The target is an MxaD family protein from Bacteroidota: MGNVSVTKSINVSAQSAWEELSSFKGIENYSPIAKSVTTGEGTGATRVCTMPDGAEIDEILNKVDNDNMHFQYAINSEPFPVTGYVSDVKVKPTGDNSCEITWACTYNSAEEVEANMNGLFGGFYNLIIDGLEGHLN

The starting binder is a nanobody, numbered sequentially along its chain: QLQLVETGGGLVKPGGSLRLSCVVSGFPLRFYPMAWVRQAPGKELEWVSSIESFIGFTYYEDSVKGRFTISTDNAKNTLYLQMSSLKPEDTAVYYCARLEKIGNAIDYWGQGTQVTVSS

Here is the predicted structure of the unmutated complex.
């Protein structure tokens, strides 16, 4: 079982970060994703992300907890050599204009690809969090 | 079974161009950092260029920036190096490599293809 967690502090308010992330929209504006299309809102919303290399990633928003600034999503289609991918994203206030974001996932894969998938997912989460800070400042 | 097979090398005059190909089997190259490395006669192995095709990032050694272009065709599971404005200093055996991650570690590499830049 693969397990990835990236935690970073950024200089934007928790409310601003939460609103952008939990909308499940516009991720291309702060990540390497080339295009995204979201259908619906809140729990049950779906998002199709198109990567620069043309891969499409189908995602579903499993739950949204606005009180604790926590959402969970899964991948419905599998461009990755993994199964059971579930990601949890949490925002924690650390000041009036600062917050801590944790982007984590669990998944299953063949043992020989786990290290690569951990690096890919962890690197991607790091890029998204940095991009979000840049986008909102 | 993992295989990386380089082709496209040859003899070319200074200022010329070549396109190297690396056909990959055994894994989908789009999810792995891939690189071209080279070894000139009597020299150590030198990193040339890397690509993370899934996220669209490319990286080049300073001496090849603007002259070489790394790319992929994911449908053919093939890595390319388009080389232009070739110099005698580019003479080397060029290897296609899979990296553990961007930075250094080579997991696998091919047999190489010879590039000779000479009058």

All structures and binding changes described here are computed predictions, not measurements.

## Variant 1: R30L+F31M+G56I

Binder Arg30 forms a salt bridge with target Asp53, and binder Gly56 grazes target Pro52. Binder Phe31 rests against target Pro79, Phe80, Pro81 and Met117, with a backbone hydrogen bond to Asn116.

In a phrase, the prediction is much worse. No reliable binding pose emerges, plausibly because a charge pair and aromatic packing disappear together. The starting design remains the incumbent, the best so far.

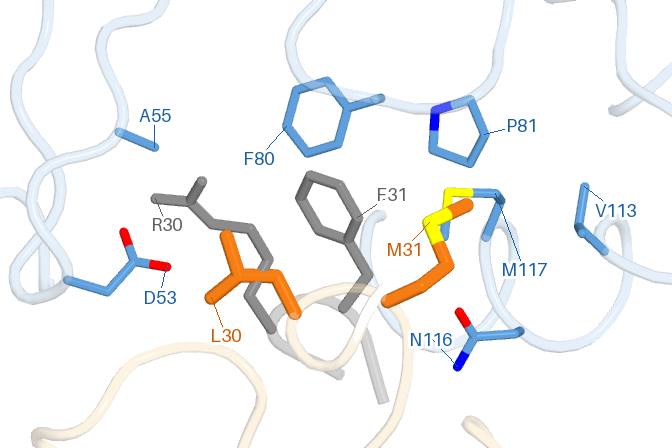
F31M and R30L overlaid on the earlier pose near target Asp53 and Phe80, with old side chains gray, new ones orange and target residues blue. Each close-up shows one of several predicted models, with close polar atoms joined by dashes; only those that persist from model to model count as bonds in the text.

## Variant 2: I55L+K101Y

In the binder's CDR2 loop, Ile55 touches target Pro32 and Phe124. In its CDR3, Lys101 has no stable partner.

Per the model, this pair probably boosts affinity greatly, and it becomes the incumbent. Leu55 meets target Leu120 and Phe124, while Tyr101 lies against the target helix at Asn116, Gly119 and Leu120. Binder Phe54 also gains target Ile57 and Leu120. Broader coverage of the helix may explain the gain, though neither mutation is tested alone.

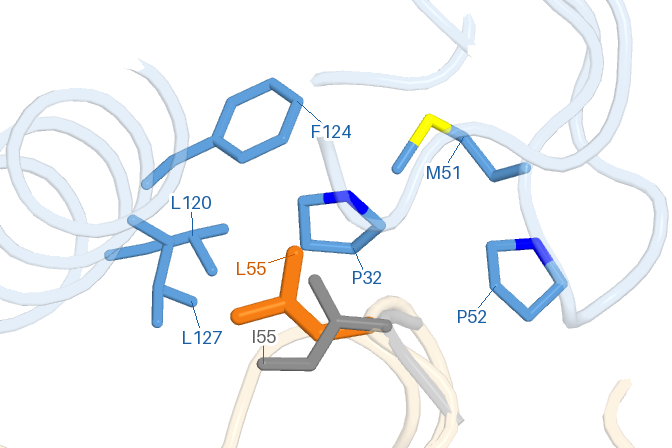
I55L among target Pro32, Leu120 and Phe124.

## Variant 3: F57L+E100D

Binder Phe57 sits against target Pro32 and Leu127, while binder Glu100 makes no lasting contact.

Predicted affinity seems lower than the incumbent's. Leu57 only brushes target Leu127, Asp100 remains unengaged, and binder Phe54 loses target Ala55. Leucine is hydrophobic too, but probably cannot span the patch the ring covers.

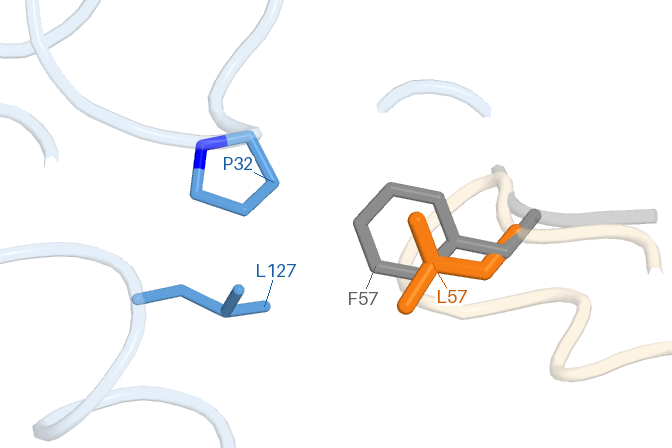
F57L beside target Pro32 and Leu127.

## Variant 4: S53R+F54R+G56L

Binder Ser53 and Gly56 lightly touch target Asp53 and Pro52, respectively. Binder Phe54 nestles among target Met51, Ala55, Ile57, Phe80 and Leu120.

I would sum up this prediction as far worse. The model cannot place the binder with confidence. Burying arginine's charge among nonpolar side chains is a likely cost, even with an aspartate nearby.

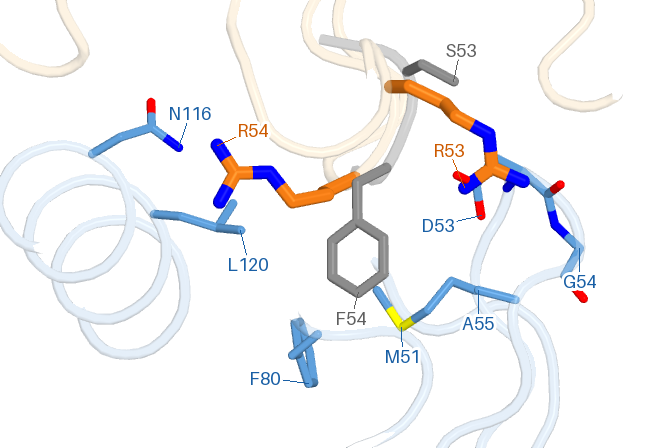
F54R and S53R overlaid on the earlier pose near target Met51, Asp53 and Phe80.

## Variant 5: R30N+L55V+Y101F

Binder Arg30 pairs with target Asp53, binder Leu55 contacts target Leu120 and Phe124, and binder Tyr101 covers the helix.

The model suggests a steep fall in affinity and finds no convincing pose. Asparagine cannot form the salt bridge, valine has less reach, and phenylalanine lacks the hydroxyl. Any of these could contribute.

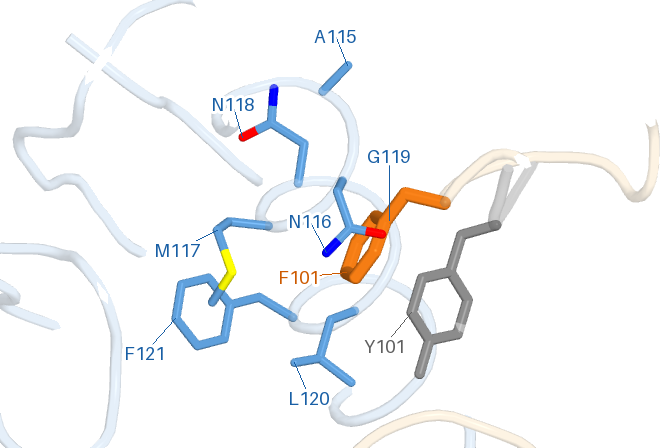
Y101F overlaid on the earlier pose near target Asn116, Gly119 and Leu120.

## Variant 6: Y32S+S53R+L55W

On the binder, Tyr32 leans on target Asn116, Ser53 skims target Asp53, and Leu55 meets target Leu120 and Phe124.

Against the incumbent, computed affinity appears much lower. The binding arrangement is uncertain. Serine may give up useful packing, while arginine and tryptophan may crowd CDR2.

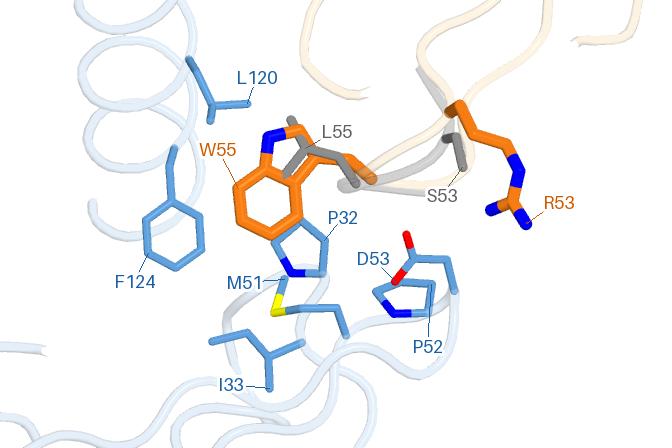
L55W and S53R with target Asp53, Leu120 and Phe124.

## Variant 7: R30H+L55I

This variant replaces binder Arg30, the partner of target Asp53, and returns binder Leu55, on target Leu120 and Phe124, to isoleucine.

The computed verdict, in brief, is much worse. His30 hydrogen-bonds to target Asp53 in place of the salt bridge, and Ile55 trades target Leu120 for Pro32. Binder Phe54 loses target Ile57, and binder Phe57 loses target Pro32. Weaker charge pairing and rearranged CDR2 packing may both matter.

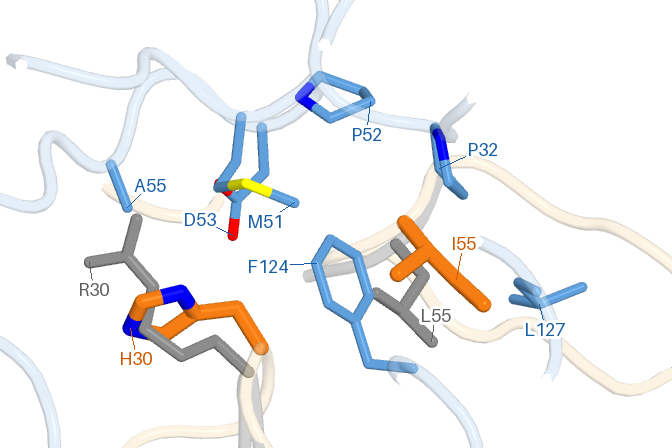
L55I and R30H with target Pro32, Asp53 and Phe124.

## Variant 8: Y32N+F54Q+Y101G

Three binder rings change: Tyr32 on target Asn116, Phe54 in the hydrophobic patch around target Met51 and Phe80, and Tyr101 on the helix.

According to the model, affinity probably drops sharply. No dependable pose remains, perhaps because smaller polar residues and glycine bury too little nonpolar surface.

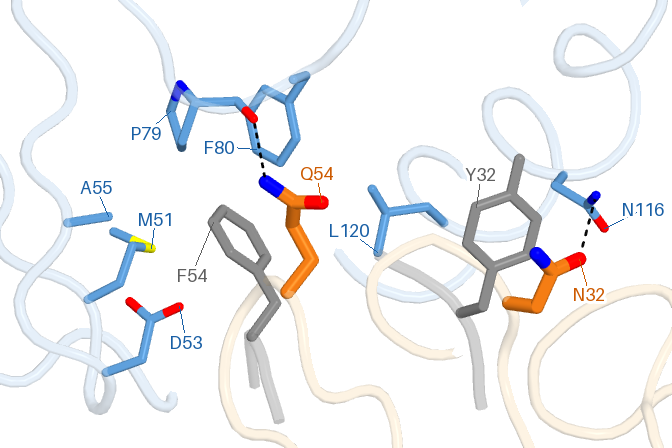
F54Q and Y32N with target Met51, Phe80 and Asn116.

## Variant 9: S53W+L55Q+F57Y

Binder Ser53 just reaches target Asp53. Binder Leu55 and Phe57 together cover target Pro32, Leu120, Phe124 and Leu127.

Modelled affinity looks far below the incumbent's, and the binder's placement is unresolved. The new amide and hydroxyl may suit this oily surface poorly, and tryptophan may not fit where serine does.

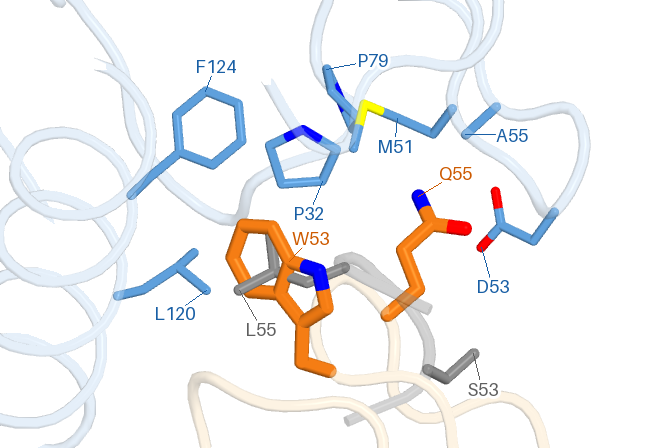
S53W and L55Q with target Asp53, Leu120 and Phe124.

## Variant 10: S53P+F57L

Binder Ser53 has a glancing contact with target Asp53, and binder Phe57 spans target Pro32 and Leu127.

In a word, the prediction is worse. Pro53 keeps the glancing contact, Leu57 scarcely reaches target Leu127, and binder Phe54 loses target Ala55. The same losses accompany F57L+E100D, which points to the shared F57L as the likely cause.

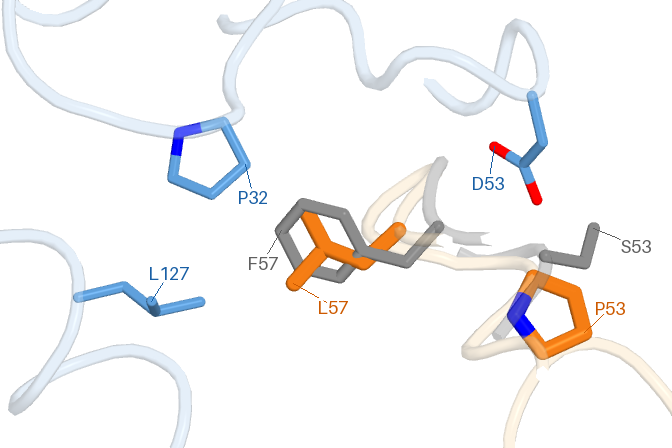
F57L and S53P with target Pro32, Asp53 and Leu127.

## Variant 11: L55I+F57I+I102F

On the binder, Leu55 contacts target Leu120 and Phe124, Phe57 contacts target Pro32 and Leu127, and Ile102 grazes target Gly119.

Per the model, these mutations probably lower affinity. Phe102 settles onto target Gly119, but Ile55 exchanges target Leu120 for Pro32, and binder Ile57 only skims target Leu127. The added CDR3 packing apparently cannot offset the CDR2 losses.

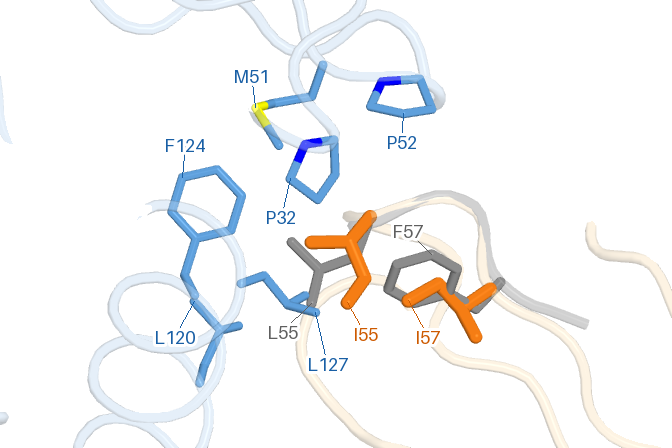
L55I and F57I with target Pro32, Leu120, Phe124 and Leu127.

## Variant 12: L55K+F57V+Y101S

Binder Leu55 and Phe57 cover the nonpolar surface around target Phe124 and Leu127, while binder Tyr101 lies over target Asn116, Gly119 and Leu120.

Expected affinity seems much weaker than the incumbent's, with no trustworthy pose. Lysine probably brings charge to a surface that cannot compensate for it, and the smaller residues may leave gaps.

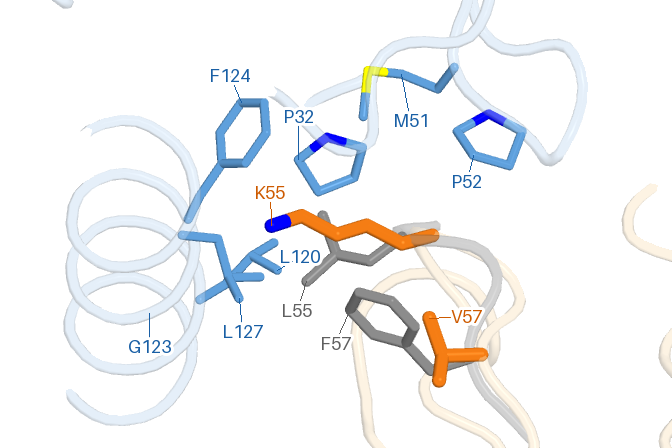
L55K and F57V overlaid on the earlier pose near target Pro32, Phe124 and Leu127.

## Variant 13: F31D+G56D

In the incumbent, Phe31 fits against target Pro79, Phe80, Pro81 and Leu120 and keeps its backbone hydrogen bond to Asn116. Binder Gly56 brushes target Pro52.

Put briefly, the prediction is far worse. The model settles on no clear complex. Aspartate is probably a poor substitute for a ring among prolines and phenylalanine, and negative charge near target Asp53 could add repulsion.

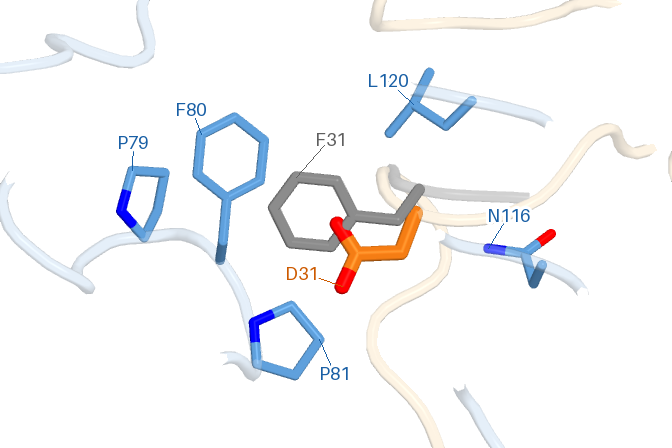
F31D overlaid on the earlier pose near target Pro79, Phe80 and Pro81.

## Variant 14: R30N+P33Y+G56M

Binder Arg30 supplies the salt bridge to target Asp53. Binder Pro33 and Gly56 lightly touch target Asn116 and Pro52, respectively.

The model indicates a large loss of affinity and leaves the pose in doubt. Removing the salt bridge is again a suspect, though added bulk at the other sites could distort the loops.

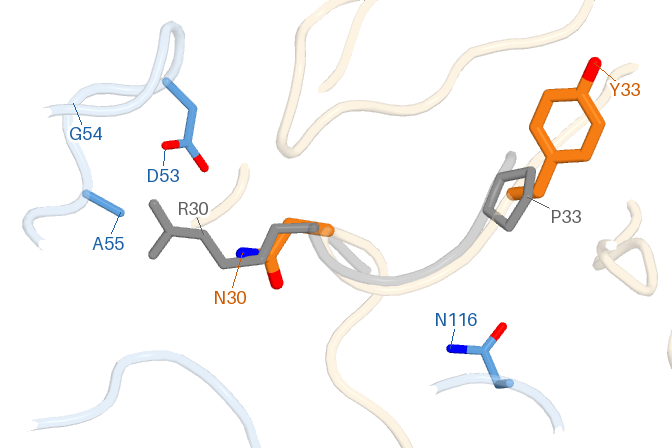
R30N and P33Y with target Asp53 and Asn116.

## Variant 15: S53P+F54Y+Y101G

On the binder, Ser53 borders target Asp53, Phe54 occupies the patch around target Met51 and Phe80, and Tyr101 rests on the helix.

Compared with the incumbent, predicted affinity appears far lower. Without a reliable pose, the reasons are tentative: glycine removes helix packing, and the Tyr54 hydroxyl may be costly to bury.

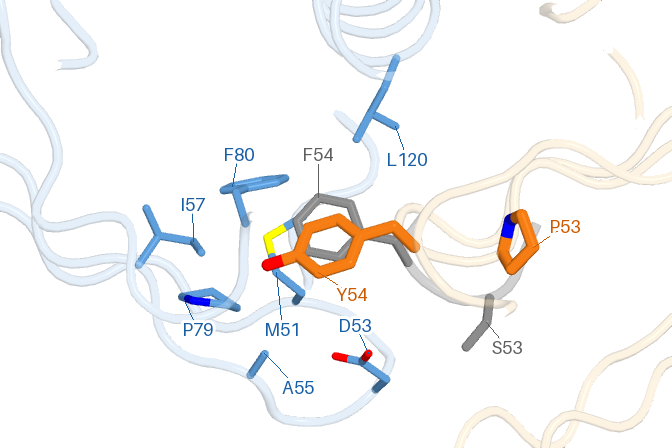
F54Y and S53P with target Met51, Asp53 and Phe80.

## Variant 16: F54P+L55Y

Binder Phe54 and Leu55 share target Leu120 and extend to target Phe80 and Phe124, respectively.

My short summary of this prediction is much worse. No well-defined pose results. Proline may bend CDR2 away from the hydrophobic patch, and tyrosine may be too large for leucine's place.

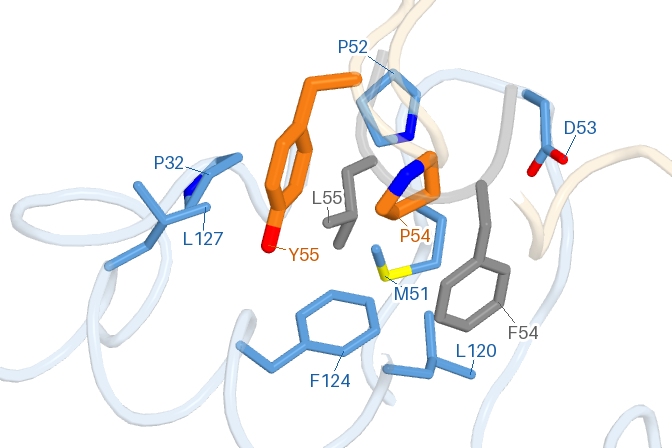
F54P and L55Y with target Met51, Leu120 and Phe124.

## Variant 17: P33I+F54L+Y101Q

Binder Pro33 grazes target Asn116, and binder Phe54 contacts target Met51, Ala55, Ile57, Phe80 and Leu120. Binder Tyr101 covers target Asn116, Gly119 and Leu120.

Per the model, this combination probably raises affinity, and it becomes the incumbent. Gln101 preserves the helix packing and adds a hydrogen bond to target Asn116. Ile33 has no stable contact, Leu54 retains only target Met51 and Phe80, and binder Leu55 loses target Leu120. The hydrogen bond may outweigh the lost packing, but the contacts do not fully explain the gain, and no mutation is isolated.

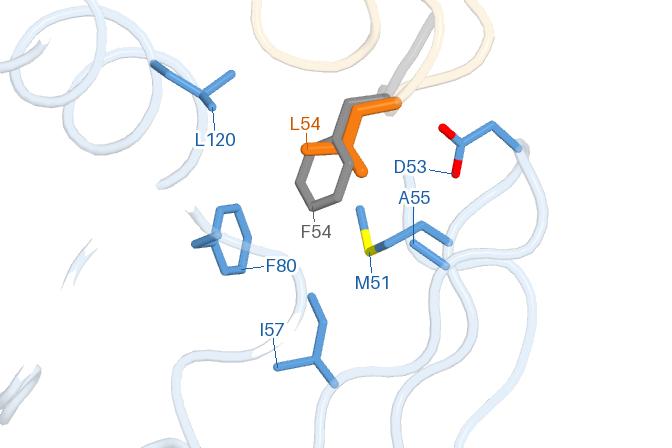
F54L among target Met51, Ile57, Phe80 and Leu120.

## Variant 18: L54Y+Q101G

Binder Leu54 touches target Met51 and Phe80, while binder Gln101 lies along the helix and hydrogen-bonds to target Asn116.

Modelled affinity seems far lower than the incumbent's. Tyr54 keeps leucine's partners, but Gly101 has no lasting contact, and binder Arg30 loses its packing against target Ala55. Losing the grip on the helix is the likeliest reason, although tyrosine may contribute.

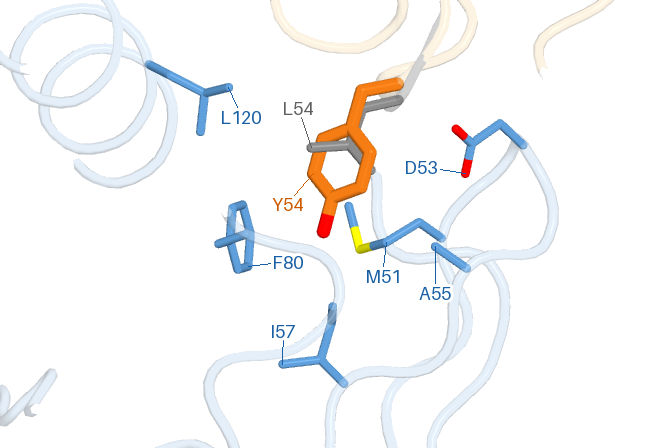
L54Y beside target Met51, Ala55 and Phe80.

## What this target wants

The best design carries P33I+F54L+I55L+K101Q and is predicted to bind far better than the start, with a confidently modelled interface: QLQLVETGGGLVKPGGSLRLSCVVSGFPLRFYIMAWVRQAPGKELEWVSSIESLLGFTYYEDSVKGRFTISTDNAKNTLYLQMSSLKPEDTAVYYCARLEQIGNAIDYWGQGTQVTVSS

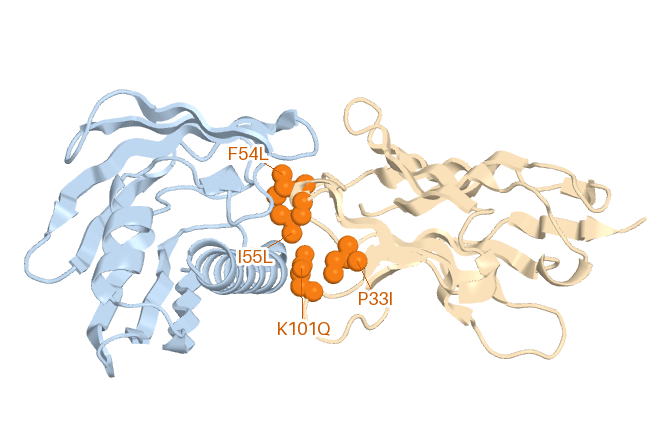
The final complex, with the target pale blue, the binder pale orange and side chains that differ from the start as orange spheres.

In the binder's CDR1, the predictions favor a positive Arg30 opposite target Asp53, which also hydrogen-bonds to binder framework residue Asn74. They favor keeping aromatic Phe31 against target Pro79, Phe80 and Pro81, and binder Tyr32 against target Asn116.

In CDR2, they favor hydrophobic side chains of the appropriate shape: leucine or phenylalanine at 54 for target Met51 and Phe80, leucine at 55 for target Phe124, and phenylalanine at 57 to span target Pro32 and Leu127. In CDR3, position 101 does best with a side chain that lies along the helix, such as tyrosine or, in the best design, a glutamine that also hydrogen-bonds to target Asn116.

The predictions disfavor losing the salt bridge, putting charged or polar groups on the hydrophobic patches, shrinking binder position 57, cutting 101 down to glycine or serine, and adding bulk at 53 or 56. Because every variant combines mutations, each of these preferences is an inference.